Fitting a nanobody to a charged surface of ferredoxin

A surface that mixes charged and hydrophobic groups poses a double problem: a binder must cover the nonpolar atoms while giving partners to the polar groups it takes out of water. The target here, a ferredoxin from Terriglobia (possibly one domain of the protein), presents such a surface. Every structure and outcome below is computed rather than measured, with effects judged by a structure prediction model's score for the interface.

Target sequence: MSAAASRARRPTAKTGASTIHKIELDTPDGRHTIECEDSEFVWNAAARAGLRLPSICHQGRCLTCAAKLLKGEVDQAAAVSYFEADRAAGFTLLCTARPRTDLVIETHQQDAMRKHRQAEGLPAPYA

Starting nanobody: QVQLVESGGGSVQAGGSLRLSCAASGRTAILNAMAWFRQAPGKERENVAVIKISFGRTYYAESVKGRFTISRDNAKNTVYLQMNSLKPEDTAVYYCAAVLNFYDEKLYESEVDYWGQGTQVTVSS

This is the structural model for those sequences.
């Protein structure tokens, strides 16, 4: 019972330290698991892991990087054009999404998000 | 708000076929999966088949594999259940279901967000 790794050796979060989250991505090519820091955009982490996800603007303005967030939470504050109705409907823009938790995401949701935007009377690029 | 309307139920002899349809309307862009459930008299409602709206992946209850096929017509927001080689034990009320957050391979009744009114299927010996 002298395992020094018990309480005294538990990792503690440092002020300003990044937390690494597990991201499960369901894509047309299959399901993938990647790691993403809480300060990193999910699209960038996916690209670093070798995945080719849709993107154009990287500003959260177009809908090319749209995805559905099935589990977890993201910080979308970096997006130029992201609305509360989008979050409530479970859409996320991967190019400006930072993970707050582990995530489960369905990629390639541009058409679904565009239809959602149209139904809400919100800007729907390329519609 | 999503509305689901089933059709295609009826009576058929054992070994026969039926095709059920479920038309979805309203805010359908938020849907993640659609499914069929069934409830025989005196039994709990059970999942029969699921189709993911993205990428078209499908899942089936073991009792219907190889006999039933779930499919979707994207242009009409309509999901179908093709039921072949029907047996008397397939007799039930069949319900269309729609789900906002389905990731797993098995769909439980408690996870369903929208239900249709149901359509009766009767398979006679």
């Amino acid at each position: 019972m002298s395992a020094a790794a018990s309480r005294a050796r538990r990792p503690t979060a440092k002020t300003g330290a990044s937390t690494i989250h597990k991201i499960e991505l369901d894509t047309p090519d299959g399901r993938h698991t990647i790691e993403c820091e809480d300060s990193e955009f999910v699209w960038n982490a996916a690209a670093r892991a070798g995945l080719r996800l849709p993107s154009i603007c990287h500003q959260g303005r177009c809908l090319t990087c749209a995805a559905k967030l099935l589990k977890g939470e993201v910080d979308q504050a970096a997006a130029v054009s992201y609305f509360e109705a989008d979050r409530a409907a479970g859409f996320t823009l991967l190019c400006t999404a930072r993970p707050r938790t582990d995530l489960v995401i369905e990629t390639h949701q541009q058409d679904a998000m565009r239809k959602h935007r149209q139904a809400e009377g919100l800007p729907a690029p390329y519609a | 708000q999503v509305q689901l309307v089933e059709s295609g139920g009826g009576s058929v002899q054992a070994g026969g076929s039926l095709r059920l349809s479920c038309a979805a309307s309203g805010r359908t862009a938020i849907l993640n999966a659609m499914a069929w459930f069934r409830q025989a008299p005196g039994k709990e409602r059970e999942n029969v088949a699921v189709i993911k709206i993205s990428f078209g992946r499908t899942y089936y209850a073991e009792s219907v594999k190889g006999r039933f096929t779930i499919s979707r017509d994207n242009a009409k927001n309509t999901v179908y259940l093709q039921m072949n080689s029907l047996k008397p034990e397939d007799t039930a009320v069949y319900y269309c279901a729609a789900v906002l957050n389905f990731y797993d391979e098995k769909l439980y009744e408690s996870e369903v967000d929208y239900w249709g009114q149901g359509t009766q299927v009767t398979v006679s010996s």

Numbering runs sequentially along each chain, with no antibody scheme. At the start, the binder's Asn32, Lys52 and Ser54 converge on target Glu106, with binder Phe55 and Arg57 nearby at target Asp26 and Thr27. The first binding loop, CDR1, also reaches a target helix, while CDR3 lies against target Leu70 and Val104. Each trial alters the parent sequence, meaning the best design so far, and is compared with it.

Trial 1 makes two CDR1 swaps, R27A and L31N. Arg27 forms a salt bridge with target Glu120, and Leu31 grazes target Lys68. Predicted affinity is about level, and the parent sequence stays. Neither new residue holds a steady contact, binder Asn32 loses its bond to Glu106, and CDR3 picks up contacts with target Lys68 and Leu70. The salt bridge may be worth little, or the new contacts may offset its loss.

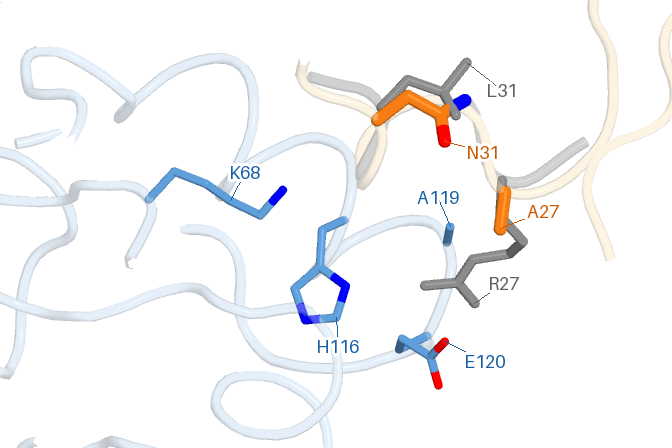
R27A and L31N beside target Lys68, His116, Ala119 and Glu120, with old side chains gray, new ones orange and target residues blue. Dashes in these pictures mark polar contacts in a single prediction; a bond that most other predictions lack is treated as absent in the text.

Trial 2, D104R, reverses a charge in CDR3, where Asp104 has no steady contact with the target. The result is a predicted gain, and the swap is carried forward. Arg104 only brushes target Arg31, which gains a hydrogen bond from binder Tyr59 and loses one from the backbone of binder Tyr103. These contacts do not clearly explain the gain.

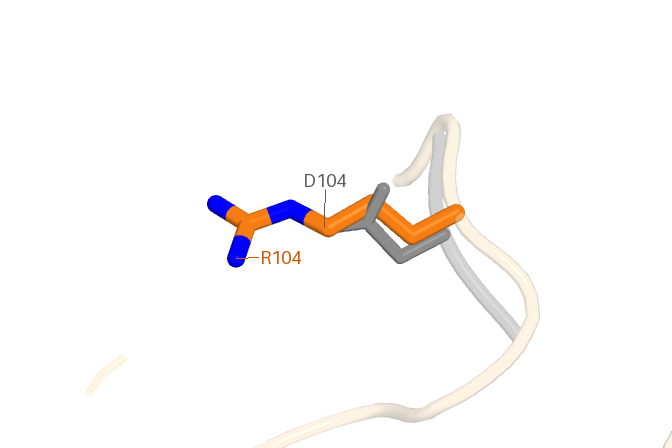
The D104R swap, with no target residue close enough to be drawn.

Trial 3 combines N32H in CDR1 with L100Y in CDR3. Asn32 rests against target Leu70 and hydrogen-bonds to Glu106, while Leu100 lightly touches target Lys68 and Leu70. The variant is far inferior by the score. The model cannot place it reliably, so its contacts are unknown. Either ring might crowd the region around Leu70, but their effects cannot be separated.

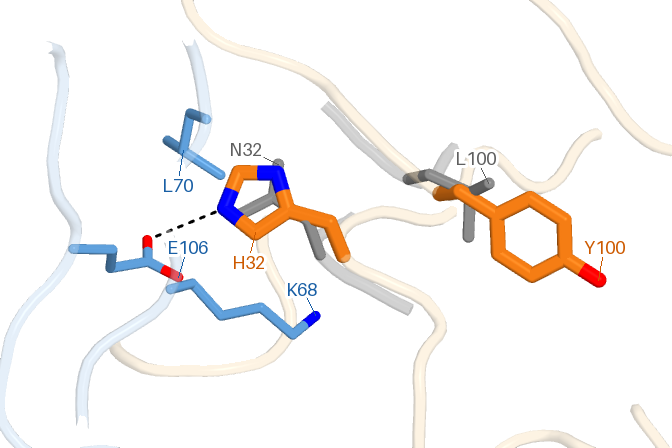
N32H and L100Y with target Lys68, Leu70 and Glu106.

Trial 4 pairs A29Y in CDR1 with K52Q in CDR2. Ala29 sits against Lys115 and His116 of the target helix, and Lys52 at this stage forms salt bridges with target Asp26 and Glu106. Predicted affinity rises, and both swaps join the parent sequence. Tyr29 extends the helix contact to Ala112 and Ala119 and makes a backbone hydrogen bond with target Lys68. Gln52 holds both acids through hydrogen bonds, while binder Arg27 loses its salt bridge. Fuller coverage of the helix could help, as could a neutral amide that is cheaper to take out of water than lysine, but neither swap is tested alone.

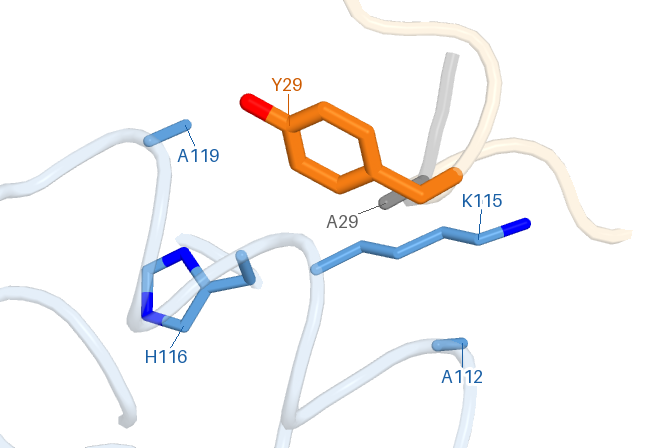
A29Y with target Ala112, Lys115, His116 and Ala119.

Trial 5 introduces Y29F and N32D, altering the tyrosine on the target helix and the asparagine that contacts target Leu70 and Glu106. By the model, this design is much less likely to bind, and no dependable arrangement of the complex emerges. A carboxylate beside Glu106 would plausibly replace a hydrogen bond with repulsion, although the missing tyrosine hydroxyl may also matter.

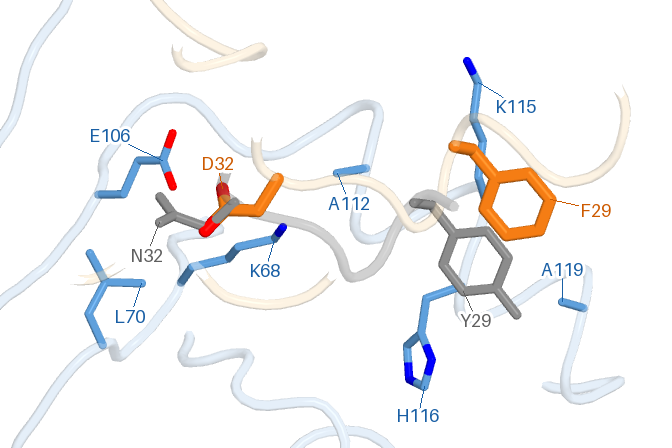
Y29F and N32D with target residues including Leu70, Glu106, Lys115 and His116.

Trial 6 changes CDR2 with Q52V and S54R. Gln52 hydrogen-bonds to target Asp26 and Glu106, and Ser54 to target Glu106 and Gln109. A large predicted loss follows. Val52 scarcely reaches the acids, and Arg54 lies against target His108, bonding to its backbone. That new contact probably cannot repay the hydrogen bonds given up at both positions.

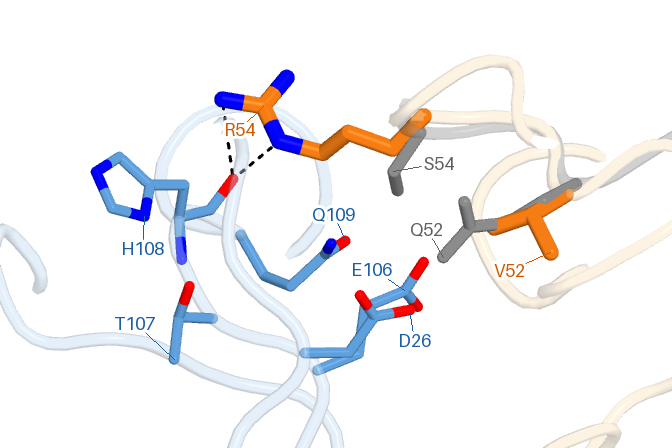
Q52V and S54R with target Asp26, Glu106, Thr107, His108 and Gln109.

Trial 7 makes the CDR3 swap F102P, where Phe102 has only marginal contact with target Leu70. Predicted affinity falls sharply. Pro102 sits more closely against Leu70 and some contacts appear elsewhere, but binder Asn32 shifts from target Glu106 to Lys68, Phe55 leaves target His108, and Tyr59 loses its bond to target Arg31. Proline restricts the backbone, so it may reshape the loop and disturb the seating of the whole binder.

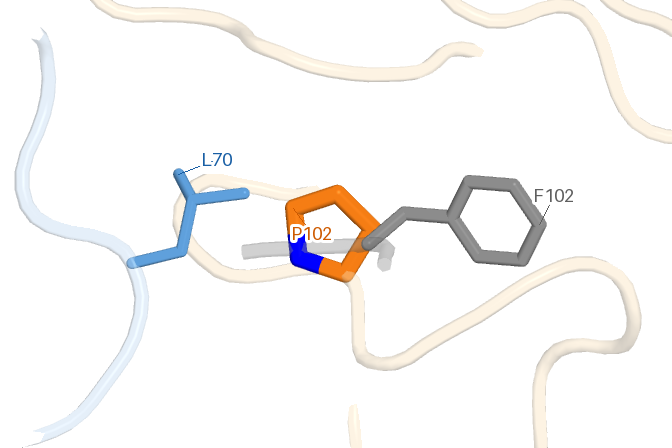
F102P with target Leu70.

Trial 8 makes the CDR3 swap L100Q, at a leucine that likewise just grazes target Leu70. The variant is superior by the score and becomes the parent sequence. Gln100 makes the same faint contact, so the contacts offer no explanation. A flexible polar side chain may simply suit a position at the edge of the interface.

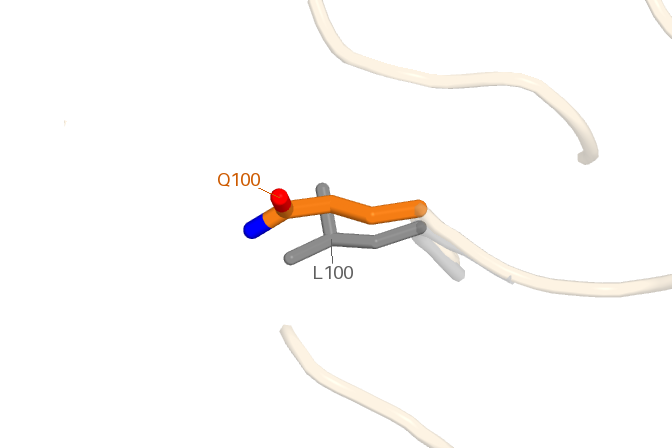
The L100Q swap, with no target residue near enough to show.

Trial 9 is F55L in CDR2. The Phe55 ring lies across target Asp26, Thr27, Pro28, Glu106 and His108. With leucine there, the nanobody is expected to be a much weaker binder. Leu55 keeps the other contacts but misses His108, and neighbouring Ser54 loses its hydrogen bond to Glu106. The broad, flat ring seems to span this patch, and perhaps to steady its neighbour, in a way that a smaller branched group cannot.

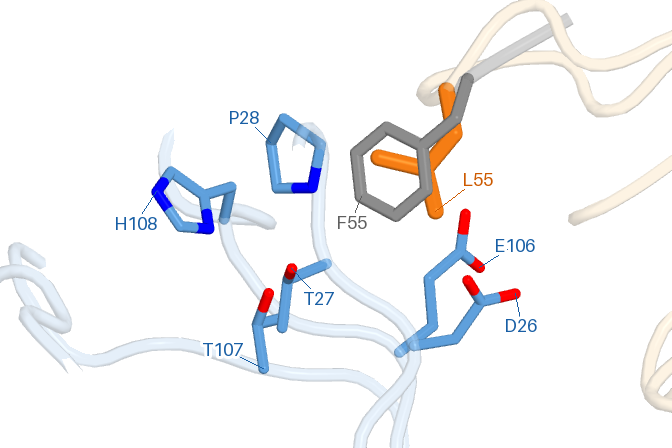
F55L with target Asp26, Thr27, Pro28, Glu106, Thr107 and His108.

Trial 10 brings together S54T and R57K in CDR2. Ser54 bonds to target Glu106 and Gln109. Arg57 forms a salt bridge with target Asp26 and a hydrogen bond to the Thr27 backbone, close to the like charge of target Arg31. The predicted loss is large, and the model finds no convincing placement. Both swaps preserve chemical class, yet threonine's methyl may crowd Glu106, and lysine lacks the planar array of donors with which arginine serves two partners. Either could be responsible.

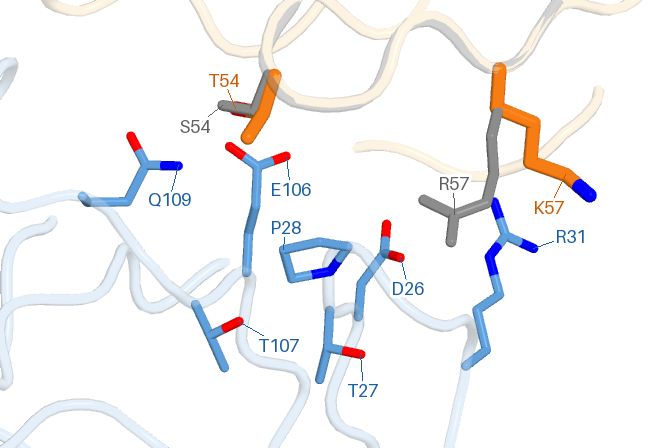
S54T and R57K laid onto the parent's pose, with target residues including Asp26, Thr27, Arg31, Glu106 and Gln109.

Trial 11 tests Y103M in CDR3, where Tyr103 covers Leu70, Lys71 and Val104 on the target's strands. By the score, the variant is greatly inferior. Met103 retains Leu70 and Val104 but not Lys71, and the bond from binder Tyr59 to target Arg31 disappears. Hydrophobic character alone appears insufficient here.

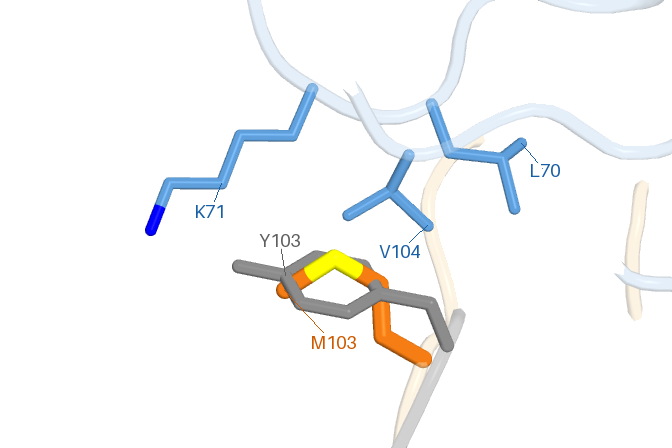
Y103M with target Leu70, Lys71 and Val104.

Trial 12, R57G, removes the side chain that engages target Asp26 and Thr27 and sits near the positive charge of target Arg31. Predicted affinity falls steeply, leaving the binder's placement uncertain. Any relief from repulsion is apparently outweighed by the loss of the salt bridge and hydrogen bond, and glycine may also loosen CDR2.

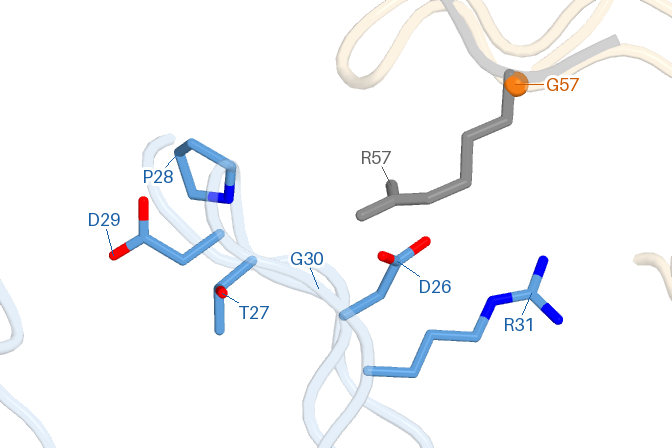
R57G laid onto the parent's pose, with target Asp26 through Arg31.

Trial 13, Y103F, takes only the hydroxyl from the ring that meets target Leu70, Lys71 and Val104. The model rates the variant far less likely to bind. Like methionine, phenylalanine keeps Leu70 and Val104 and loses Lys71. The shared pattern suggests that tyrosine's polar tip, with its reach toward Lys71, matters even though no hydrogen bond is assigned to it.

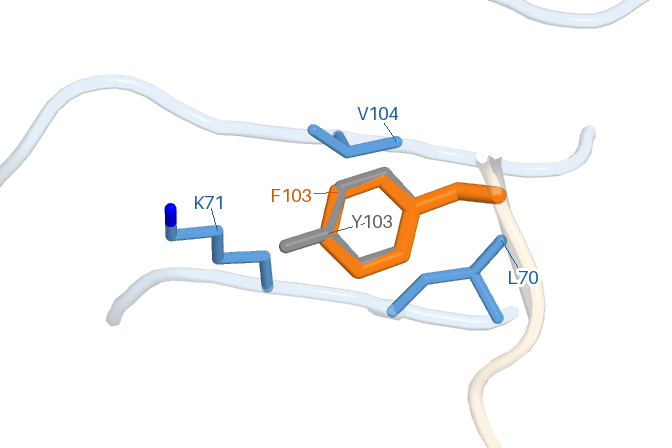
Y103F with target Leu70, Lys71 and Val104.

Trial 14 applies N32K to the CDR1 residue that touches target Leu70 and bonds to Glu106. This brings a large predicted loss. Lys32 forms no salt bridge with Glu106 and instead lies against target Lys68 and Leu70. Binder Phe102 takes over Leu70 and Lys71 from Tyr103, Arg104 gains a salt bridge with target Glu24, and Tyr59 loses its bond to target Arg31. A need for a compact neutral amide would fit this result and those of the earlier histidine and aspartate variants.

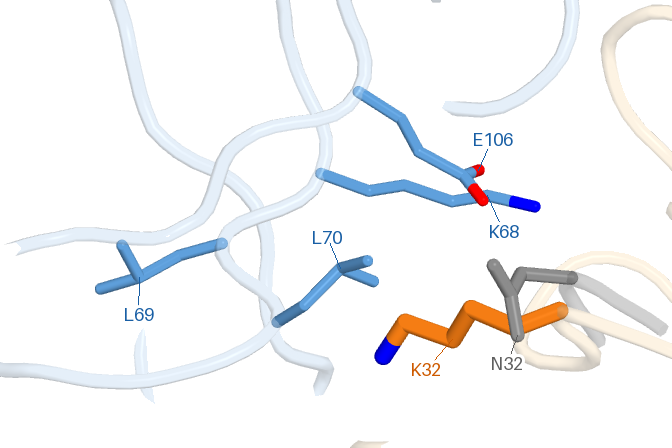
N32K with target Lys68, Leu69, Leu70 and Glu106.

Trial 15, F102I, replaces the CDR3 ring that skims target Leu70. The design is expected to be a weaker binder, though the drop is smaller than with proline. Ile102 touches Leu70 just as lightly, and binder Tyr59 again loses its bond to target Arg31. Both swaps at this position suggest that phenylalanine acts indirectly, perhaps by supporting the loop's shape.

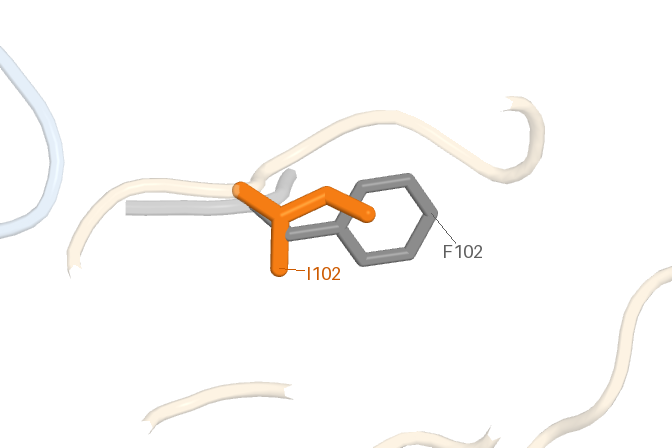
The F102I swap, with no target residue close enough to be drawn.

Trial 16 is Q100Y, at the CDR3 glutamine in slight contact with target Leu70. Predicted affinity falls a long way. Tyr100 has the same slight contact, and binder Arg27 regains its salt bridge with target Glu120, so the contacts do not account for the fall. A bulky ring may be awkward in this loop, which would also agree with trial 3.

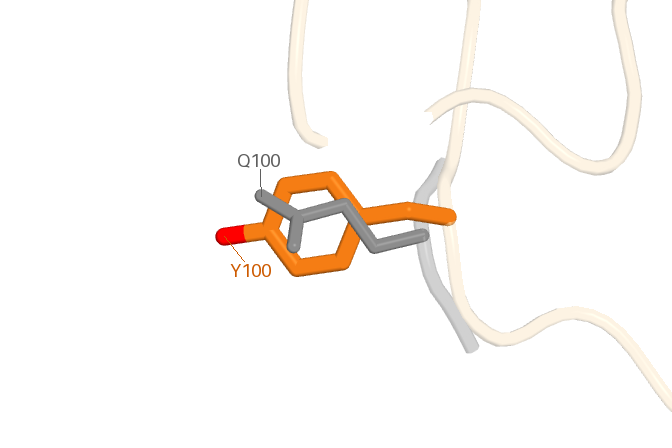
The Q100Y swap, with no target residue near enough to show.

The best design overall is the one from trial 8, carrying A29Y, K52Q, L100Q and D104R. It is far superior to the starting nanobody by the score, and its interface is predicted with confidence.

Final sequence: QVQLVESGGGSVQAGGSLRLSCAASGRTYILNAMAWFRQAPGKERENVAVIQISFGRTYYAESVKGRFTISRDNAKNTVYLQMNSLKPEDTAVYYCAAVQNFYREKLYESEVDYWGQGTQVTVSS

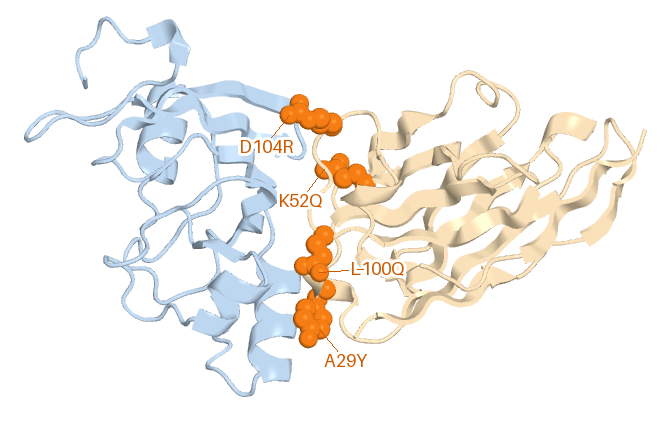
The whole final complex, with the target pale blue, the binder pale orange and the side chains that differ from the start as orange spheres.

The predictions favor a binder that meets target Asp26 and Glu106 with well-placed hydrogen-bond donors: neutral amides at binder positions 32 and 52, a small serine at 54, and an arginine at 57 that also reaches the target backbone. Around this polar centre they favor aromatic rings, with binder Tyr29 along the target helix, Phe55 spanning target Pro28 and His108, and Tyr103, hydroxyl included, over target Leu70, Lys71 and Val104. The gain from Tyr29 and Gln52 is known only for the pair. At the margin, the preferred CDR3 has Gln100, Phe102 and Arg104, although none makes much contact, and binder Tyr59 keeps a hydrogen bond to target Arg31.

The predictions disfavor trimming binder Phe55, Arg57 or Tyr103, placing charge or bulk at position 32, tyrosine at 100, and proline or isoleucine at 102. A salt bridge to target Glu120 appears dispensable. On this charged surface, the model seems to reward the shape and placement of a side chain more than opposite charge alone.